Side-chain edits in a nanobody directed against a Nocardia EthD domain-containing protein

The site on this target, an EthD domain-containing protein from Nocardia, posed a problem of mixed chemistry. Aliphatic side chains lay among charged groups and exposed backbone, so a binder had to cover nonpolar surface without stripping polar atoms of their partners. All structures and outcomes described here were computed, and none was tested by experiment.

Target sequence: MHLIVFSSPRAGMDEEYNTWYTEVHIPDMLEIPGVKSCTRLRAQPVGGQPPEFAYQADYDIDGDAGAVLKEIKDRSTDGRIRLSPSIDPAAMKVTVWESL

Starting nanobody (VHH) sequence: QVQLVESGGGLVQAGGSLRLSCAASGFDNINDRIAWFRRAPGKEREFVAYINIWLGYKEYTDSVKGRFTISRDHAKNTVSLQMNSLRPEDTAVYYCAKNEDPRSDDYPYWGQGTRVTVSA

Predicted structure:
Amino acid sequence: MHLIVFSSPRAGMDEEYNTWYTEVHIPDMLEIPGVKSCTRLRAQPVGGQPPEFAYQADYDIDGDAGAVLKEIKDRSTDGRIRLSPSIDPAAMKVTVWESL
Amino acid sequence: QVQLVESGGGLVQAGGSLRLSCAASGFDNINDRIAWFRRAPGKEREFVAYINIWLGYKEYTDSVKGRFTISRDHAKNTVSLQMNSLRPEDTAVYYCAKNEDPRSDDYPYWGQGTRVTVSA
Repeated sequence: MHLIVFSSPRAGMDEEYNTWYTEVHIPDMLEIPGVKSCTRLRAQPVGGQPPEFAYQADYDIDGDAGAVLKEIKDRSTDGRIRLSPSIDPAAMKVTVWESL
Repeated sequence: QVQLVESGGGLVQAGGSLRLSCAASGFDNINDRIAWFRRAPGKEREFVAYINIWLGYKEYTDSVKGRFTISRDHAKNTVSLQMNSLRPEDTAVYYCAKNEDPRSDDYPYWGQGTRVTVSA
């Protein structure tokens, strides 16, 4: 299973966003049982159009994706997943994918 | 079926505070966003604030930053709008709306609204 999170920083905040994502957010996510690893990707323009999201985080999930989603909810609520002011909250999308 | 019910509107003097509440029956998607919009008499509906229910990320329109606070209560399935330092210009019907698409301004689900009147 893969949890793929698309997101973008607020204008001019790429450095703060990427530092937080790598040093704070991913470690918090990896504490969740079943979250094995994360690969981060930066969008490349195709055909001159700006991408819908600037960045992607691909989490490799072992076991039940529903249980991981519940942990994300709980930990986001109690502060074990630390938020950042550098992320654009209008430019976030969480998706779940099955491995073939 | 998503249902949204606003409460907490009323009459308040300028400088006062009100807390609006939005009760909802469908906060089960990690991408769910609840927004507050308002419509003043004779004007178009305008965005006030939103929150991602699960993740806690928030956004405000400039005119309310520092005065309004949006928050969530998972146990009660509610979203609240704490409105402080109210001004006559904040007089409007306030609507709660839900959207699952982070890039869309289209909110397919709306409550009936709650009236806020701020007197000078």

Residues were numbered sequentially along each chain, not by an antibody scheme. Each mutant was made from and compared with the incumbent, the best design up to that point.

In the N31K mutant, predicted recognition of the target was far poorer than in the starting design. Asn31, in CDR1, had rested against target Val94 and hydrogen-bonded to its backbone, whereas the mutant could not be placed reliably. A long, charged lysine was probably a poor substitute for a short amide so close to a strand.

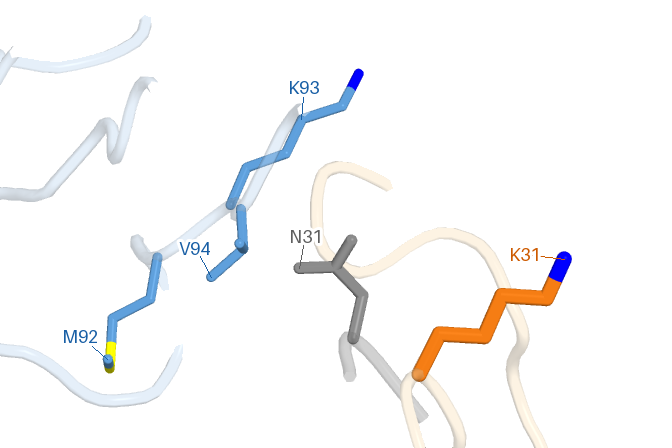
N31K laid onto the earlier pose, with the old side chain in gray, the new one in orange and target Met92, Lys93 and Val94 in blue. Only one of the repeated predictions is pictured each time, with dashes for its possible hydrogen bonds; the text counts only contacts that most of the models share.

Once the binder acquired R33E, the modelled complex was less stable. Arg33 of CDR1 had only grazed target Ala90. The glutamate formed a salt bridge with target Lys73, but the binder sat differently, and the new ion pair apparently did not make up for leaving the original arrangement.

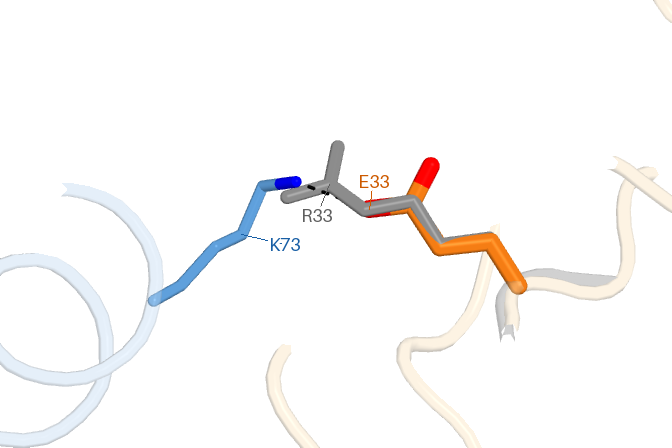
R33E and target Lys73, with the old binder laid onto the new pose.

The computed effect of G56D was to reduce binding sharply. Gly56, in CDR2, had made marginal contact with target Leu83, and no dependable complex emerged with aspartate. The position may have needed the small size or backbone freedom of glycine.

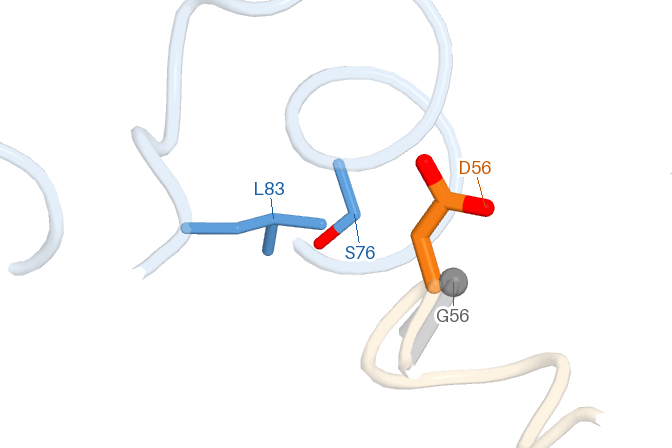
G56D laid onto the earlier pose, near target Ser76 and Leu83.

I30F was expected to weaken binding greatly. Ile30 of CDR1 had nestled against target Leu69, Ile72 and Val94, an aliphatic patch spanning helix and strand. With phenylalanine the binding mode became uncertain, suggesting that the patch required a particular shape as well as hydrophobicity.

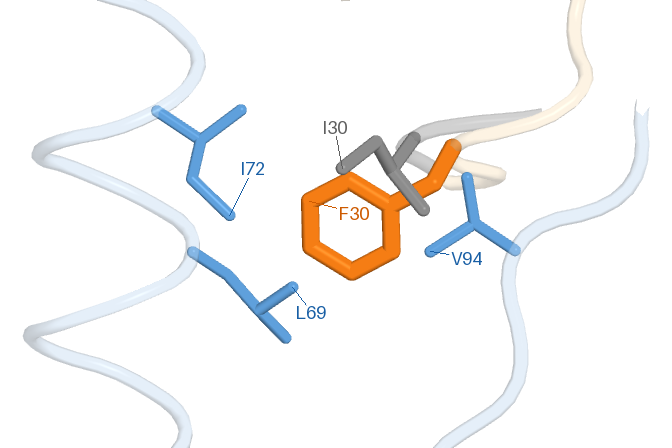
I30F beside target Leu69, Ile72 and Val94.

The verdict on the R103I mutant was a severely impaired binder, by prediction. Arg103, in CDR3, had merely brushed target Glu52, yet isoleucine left the binder without a well-defined position. A wholly nonpolar group may have been unwelcome near the carboxylate, although so faint a contact did not explain the size of the loss.

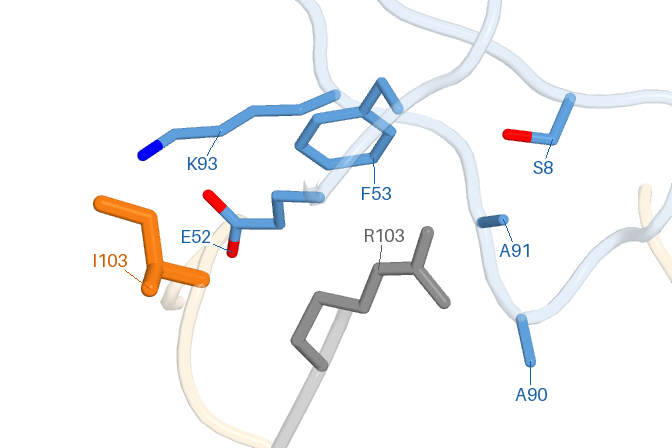
R103I laid onto the earlier pose, with target Ser8, Glu52, Phe53, Ala90, Ala91 and Lys93.

Modelled in complex with the target, the mutant carrying K58T and R103T appeared to be a stronger binder. In CDR2, Thr58 skimmed target Arg10 and Pro89 much as the lysine had, while Thr103 settled against target Glu52 and Phi53's place in the loop was likewise covered. Threonine, with both a hydroxyl and a methyl, plausibly suited this pairing of Glu52 and Phe53, but neither edit was tested alone. Both were carried forward in the new incumbent.

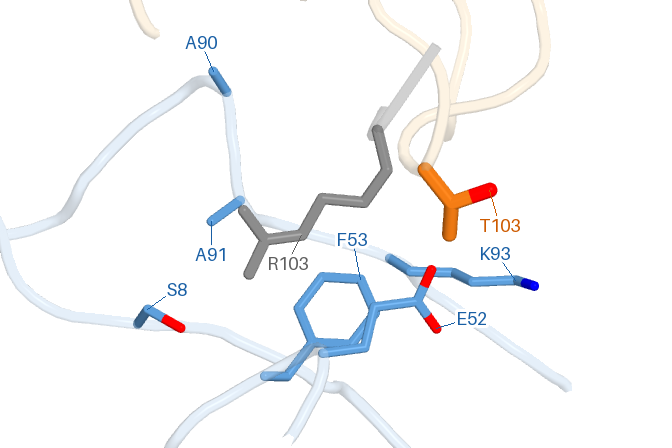
R103T with target Ser8, Glu52, Phe53, Ala90, Ala91 and Lys93.

With Y50H and P102Q together, predicted recognition was about equal to that of the incumbent, and neither edit was kept. Tyr50 of CDR2 had lain against target Pro89 and Ala90 and hydrogen-bonded to the backbone of both; histidine retained only the packing with Ala90. Pro102 of CDR3 had leaned on target Met92 and Lys93, whereas glutamine lightly touched Pro89, Ala90 and Met92. Binder Thr103 also left target Glu52. The contacts did not show why these losses were tolerated.

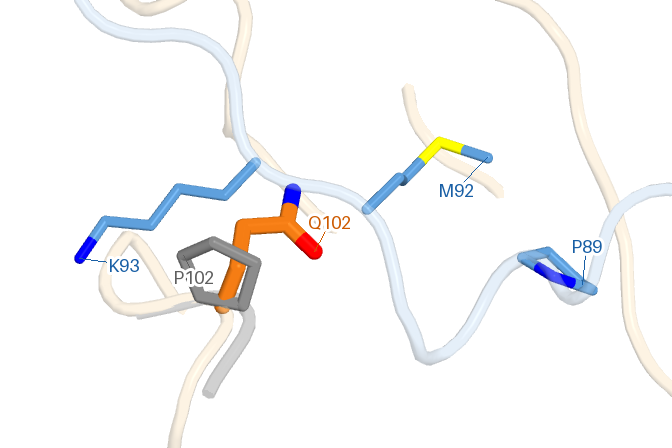
P102Q with target Pro89, Met92 and Lys93.

On acquiring N31Q, the binder formed a complex computed to be less stable. The longer amide hydrogen-bonded to the backbone of target Met92 instead of Val94, and lay against Lys93 and Val94. Elsewhere, binder Tyr50 lost its bond to target Pro89, and binder His74 and Pro102 parted from target Lys73 and Lys93, respectively. One extra methylene seemed enough to unsettle distant parts of the interface.

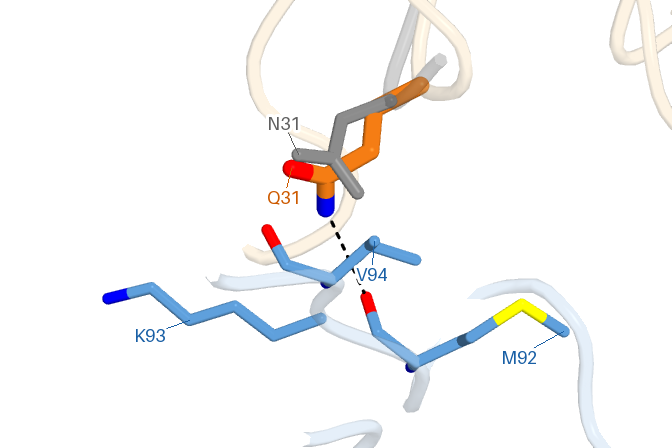
N31Q with target Met92, Lys93 and Val94.

What G56A did was to reduce predicted binding steeply. The glancing contact of binder Gly56 with target Leu83 gave way to an unresolved binding mode. Since even a methyl group was not tolerated, crowding or backbone geometry was a likelier explanation than charge for the earlier aspartate result.

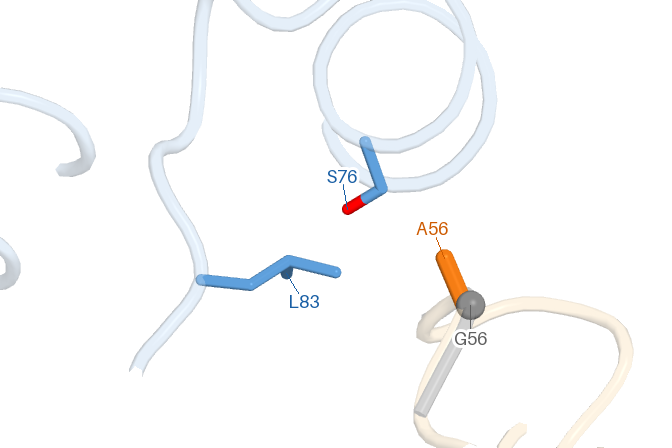
G56A laid onto the earlier pose, near target Ser76 and Leu83.

Y57R was expected to weaken binding by a wide margin. Tyr57, in CDR2, had covered target Leu83, Ile87, Pro89 and Met92, and the arginine mutant found no convincing placement. A flexible cation presumably could not replace a broad aromatic ring on this nonpolar surface.

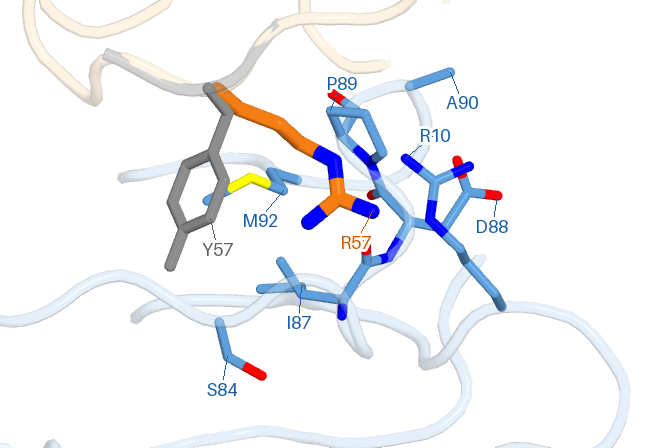
Y57R laid onto the earlier pose, with target Arg10, Ser84, Ile87, Asp88, Pro89, Ala90 and Met92.

For the Y50W mutant, the computed verdict was a roughly equivalent binder, and the incumbent stayed. Tryptophan preserved the packing against target Pro89 and Ala90 but gave up the tyrosine's hydrogen bonds to their backbone. Either those bonds contributed little or the larger ring compensated for them.

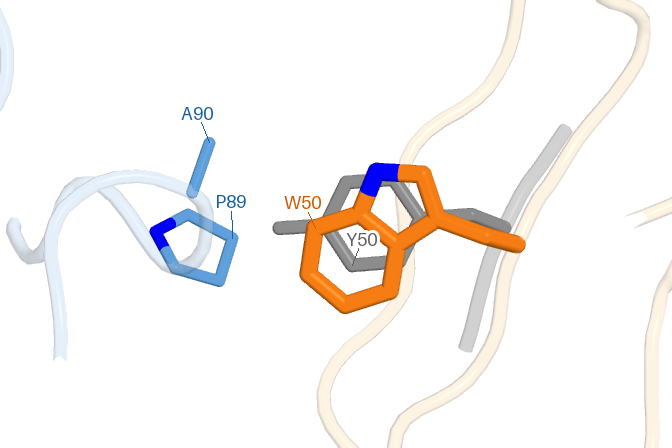
Y50W against target Pro89 and Ala90.

The mutant combining R33W and L55S, modelled with the target, seemed a much weaker binder. Binder Arg33 had scarcely reached target Ala90, and Leu55 of CDR2 had loosely bordered target Ile72, Ser76, Leu83 and Met92. No trustworthy complex was obtained after the edits. Added bulk at position 33 or lost nonpolar surface at 55 could have been responsible, but the two could not be separated.

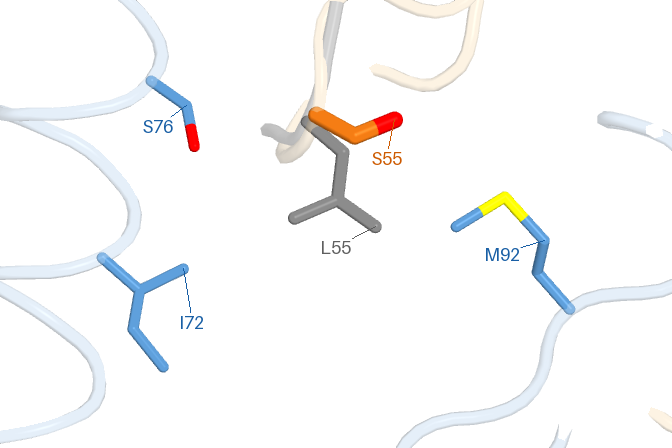
L55S laid onto the earlier pose, with target Ile72, Ser76 and Met92.

In the mutant with N31R and Y50N, predicted recognition fell far below the incumbent's. The edits replaced side chains that had hydrogen-bonded to the target backbone at Val94, Pro89 and Ala90, and the binder's position became indeterminate. The result resembled that of N31K, although removing the ring at position 50 may also have contributed.

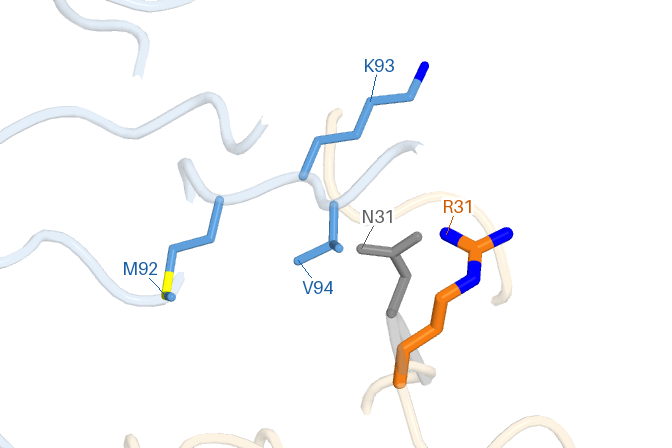
N31R laid onto the earlier pose, with target Met92, Lys93 and Val94.

When the binder took on G56F and Y57G, the modelled complex was far less stable. In effect, the aromatic ring moved one place back along CDR2, and no clear binding geometry remained. Both edits were plausible causes, since one replaced the glycine beside target Leu83 and the other removed the cover over Leu83, Ile87, Pro89 and Met92.

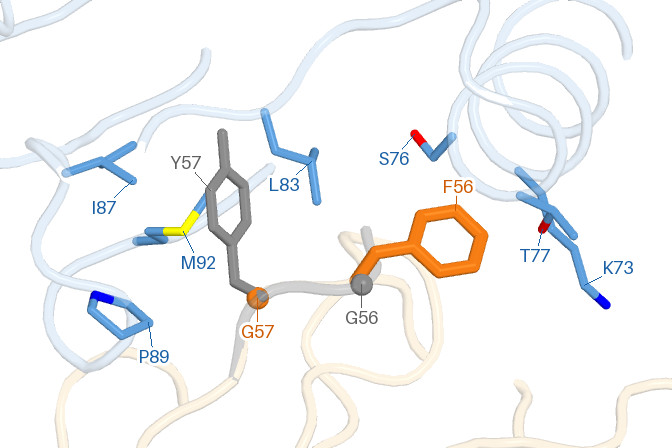
G56F and Y57G laid onto the earlier pose, with target Lys73, Ser76, Thr77, Leu83, Ile87, Pro89 and Met92.

The effect of P102M was to boost predicted binding greatly, and this mutant became the incumbent. Where the CDR3 proline had contacted target Met92 and Lys93, methionine engaged Met92 alone. Binder Ile30 regained contact with target Leu69, and binder Asn52 formed a hydrogen bond to the backbone of target Pro89. Binder Tyr50 lost its own bond to that residue, and Thr103 left target Glu52. A pliable nonpolar side chain, or release from proline's backbone constraint, may have let the whole interface seat better.

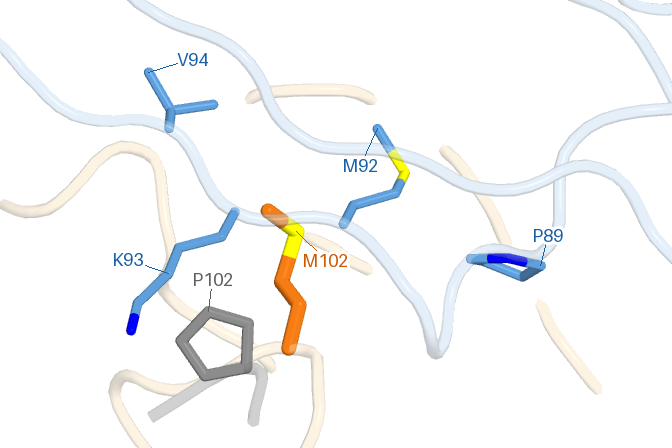
P102M with target Pro89, Met92, Lys93 and Val94.

N31I and E59G together were expected to weaken binding drastically. They removed the amide that bonded to the backbone of target Val94 and the CDR2 carboxylate that formed a salt bridge with target Arg10, leaving no credible placement. Because other replacements of Asn31 had been harmful by themselves, the value of the salt bridge remained unknown.

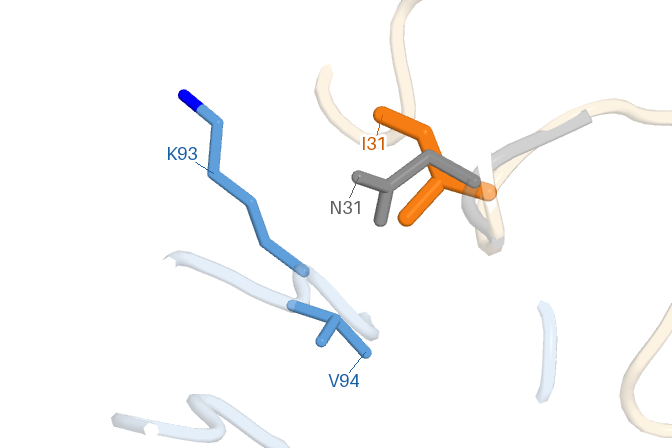
N31I laid onto the earlier pose, with target Lys93 and Val94.

The T58E mutant was, by prediction, an impaired binder. Binder Thr58 had sat at the fringe of target Arg10 and Pro89, but glutamate made no persistent contact, despite the nearby positive charge. Binder Tyr50 and Asn52 also lost their hydrogen bonds to the backbone of target Ala90 and Pro89, respectively, which suggested an indirect disturbance of CDR2.

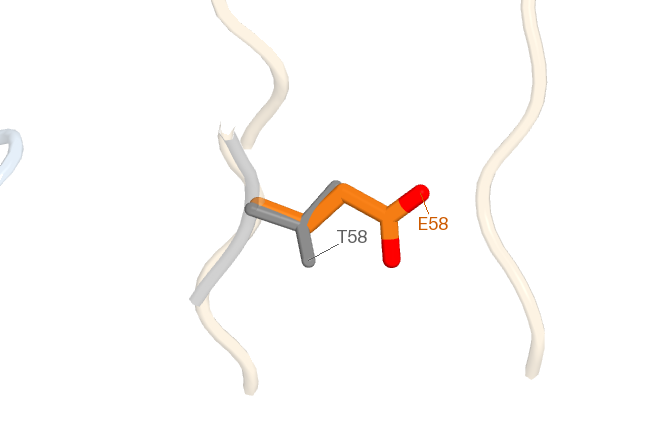
T58E, with no target residue near enough to be drawn.

Modelled in the complex, the I53V mutant appeared to bind more strongly, and the edit was kept. Neither isoleucine nor valine at this CDR2 position made lasting contact with the target, so the contacts did not explain the gain. The smaller side chain may have eased packing within the loop.

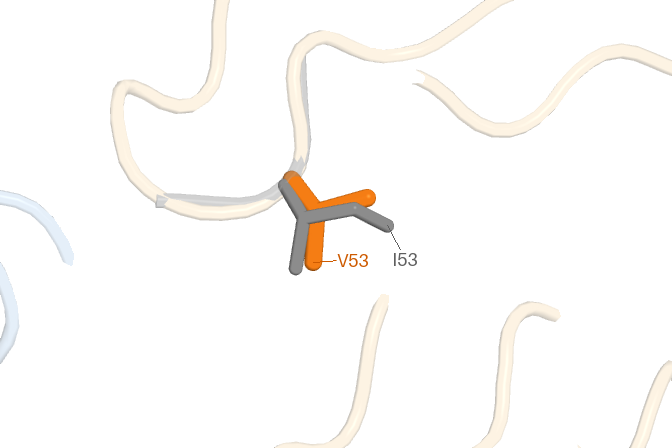
I53V, with no target residue near enough to be drawn.

The best design overall carried I53V, K58T, P102M and R103T. It was predicted to bind far better than the starting nanobody, and its interface was modelled with confidence.

Final sequence: QVQLVESGGGLVQAGGSLRLSCAASGFDNINDRIAWFRRAPGKEREFVAYINVWLGYTEYTDSVKGRFTISRDHAKNTVSLQMNSLRPEDTAVYYCAKNEDMTSDDYPYWGQGTRVTVSA

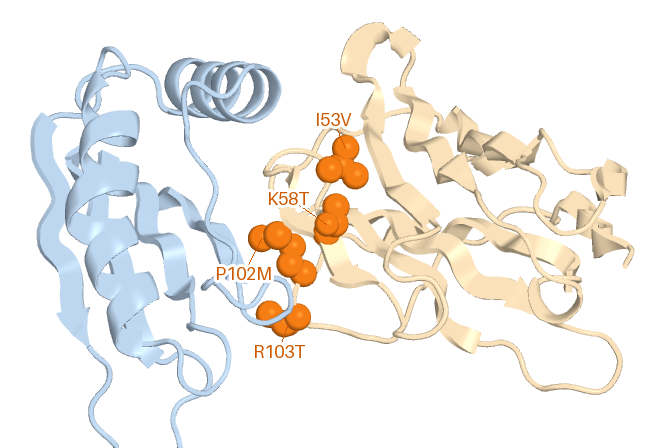
The whole final complex, with the target in pale blue, the binder in pale orange and the side chains that differ from the start as orange spheres.

Taken together, the predictions favored a binder that covered the target's nonpolar patches with well-fitted side chains: branched, aliphatic Ile30 on target Leu69, Ile72 and Val94, and aromatic Tyr57 on target Leu83, Ile87, Pro89 and Met92. In CDR3 they favored flexible, nonpolar Met102 against target Met92 and, in combination with Thr58, a small polar Thr103 beside target Phe53. They also favored a short amide at binder position 31 to meet the backbone of target Val94, glycine at 56 and valine over isoleucine at 53. Position 50 accepted other aromatic rings.

In the final model, binder Arg33 and Asn52 hydrogen-bonded to the target backbone at Pro89, Tyr50 at Ala90, Tyr57 at Ser84 and framework Arg72 at Ser76. Binder Trp54 and framework His74 lay along the target helix around Lys73, and Glu59 paired with target Arg10, although these three were never tested individually. The predictions argued against longer side chains at binder position 31, phenylalanine at 30, any of the tested side chains at 56, loss of the ring at 57, isoleucine at 103 and glutamate at 33 or 58, even where a new salt bridge formed.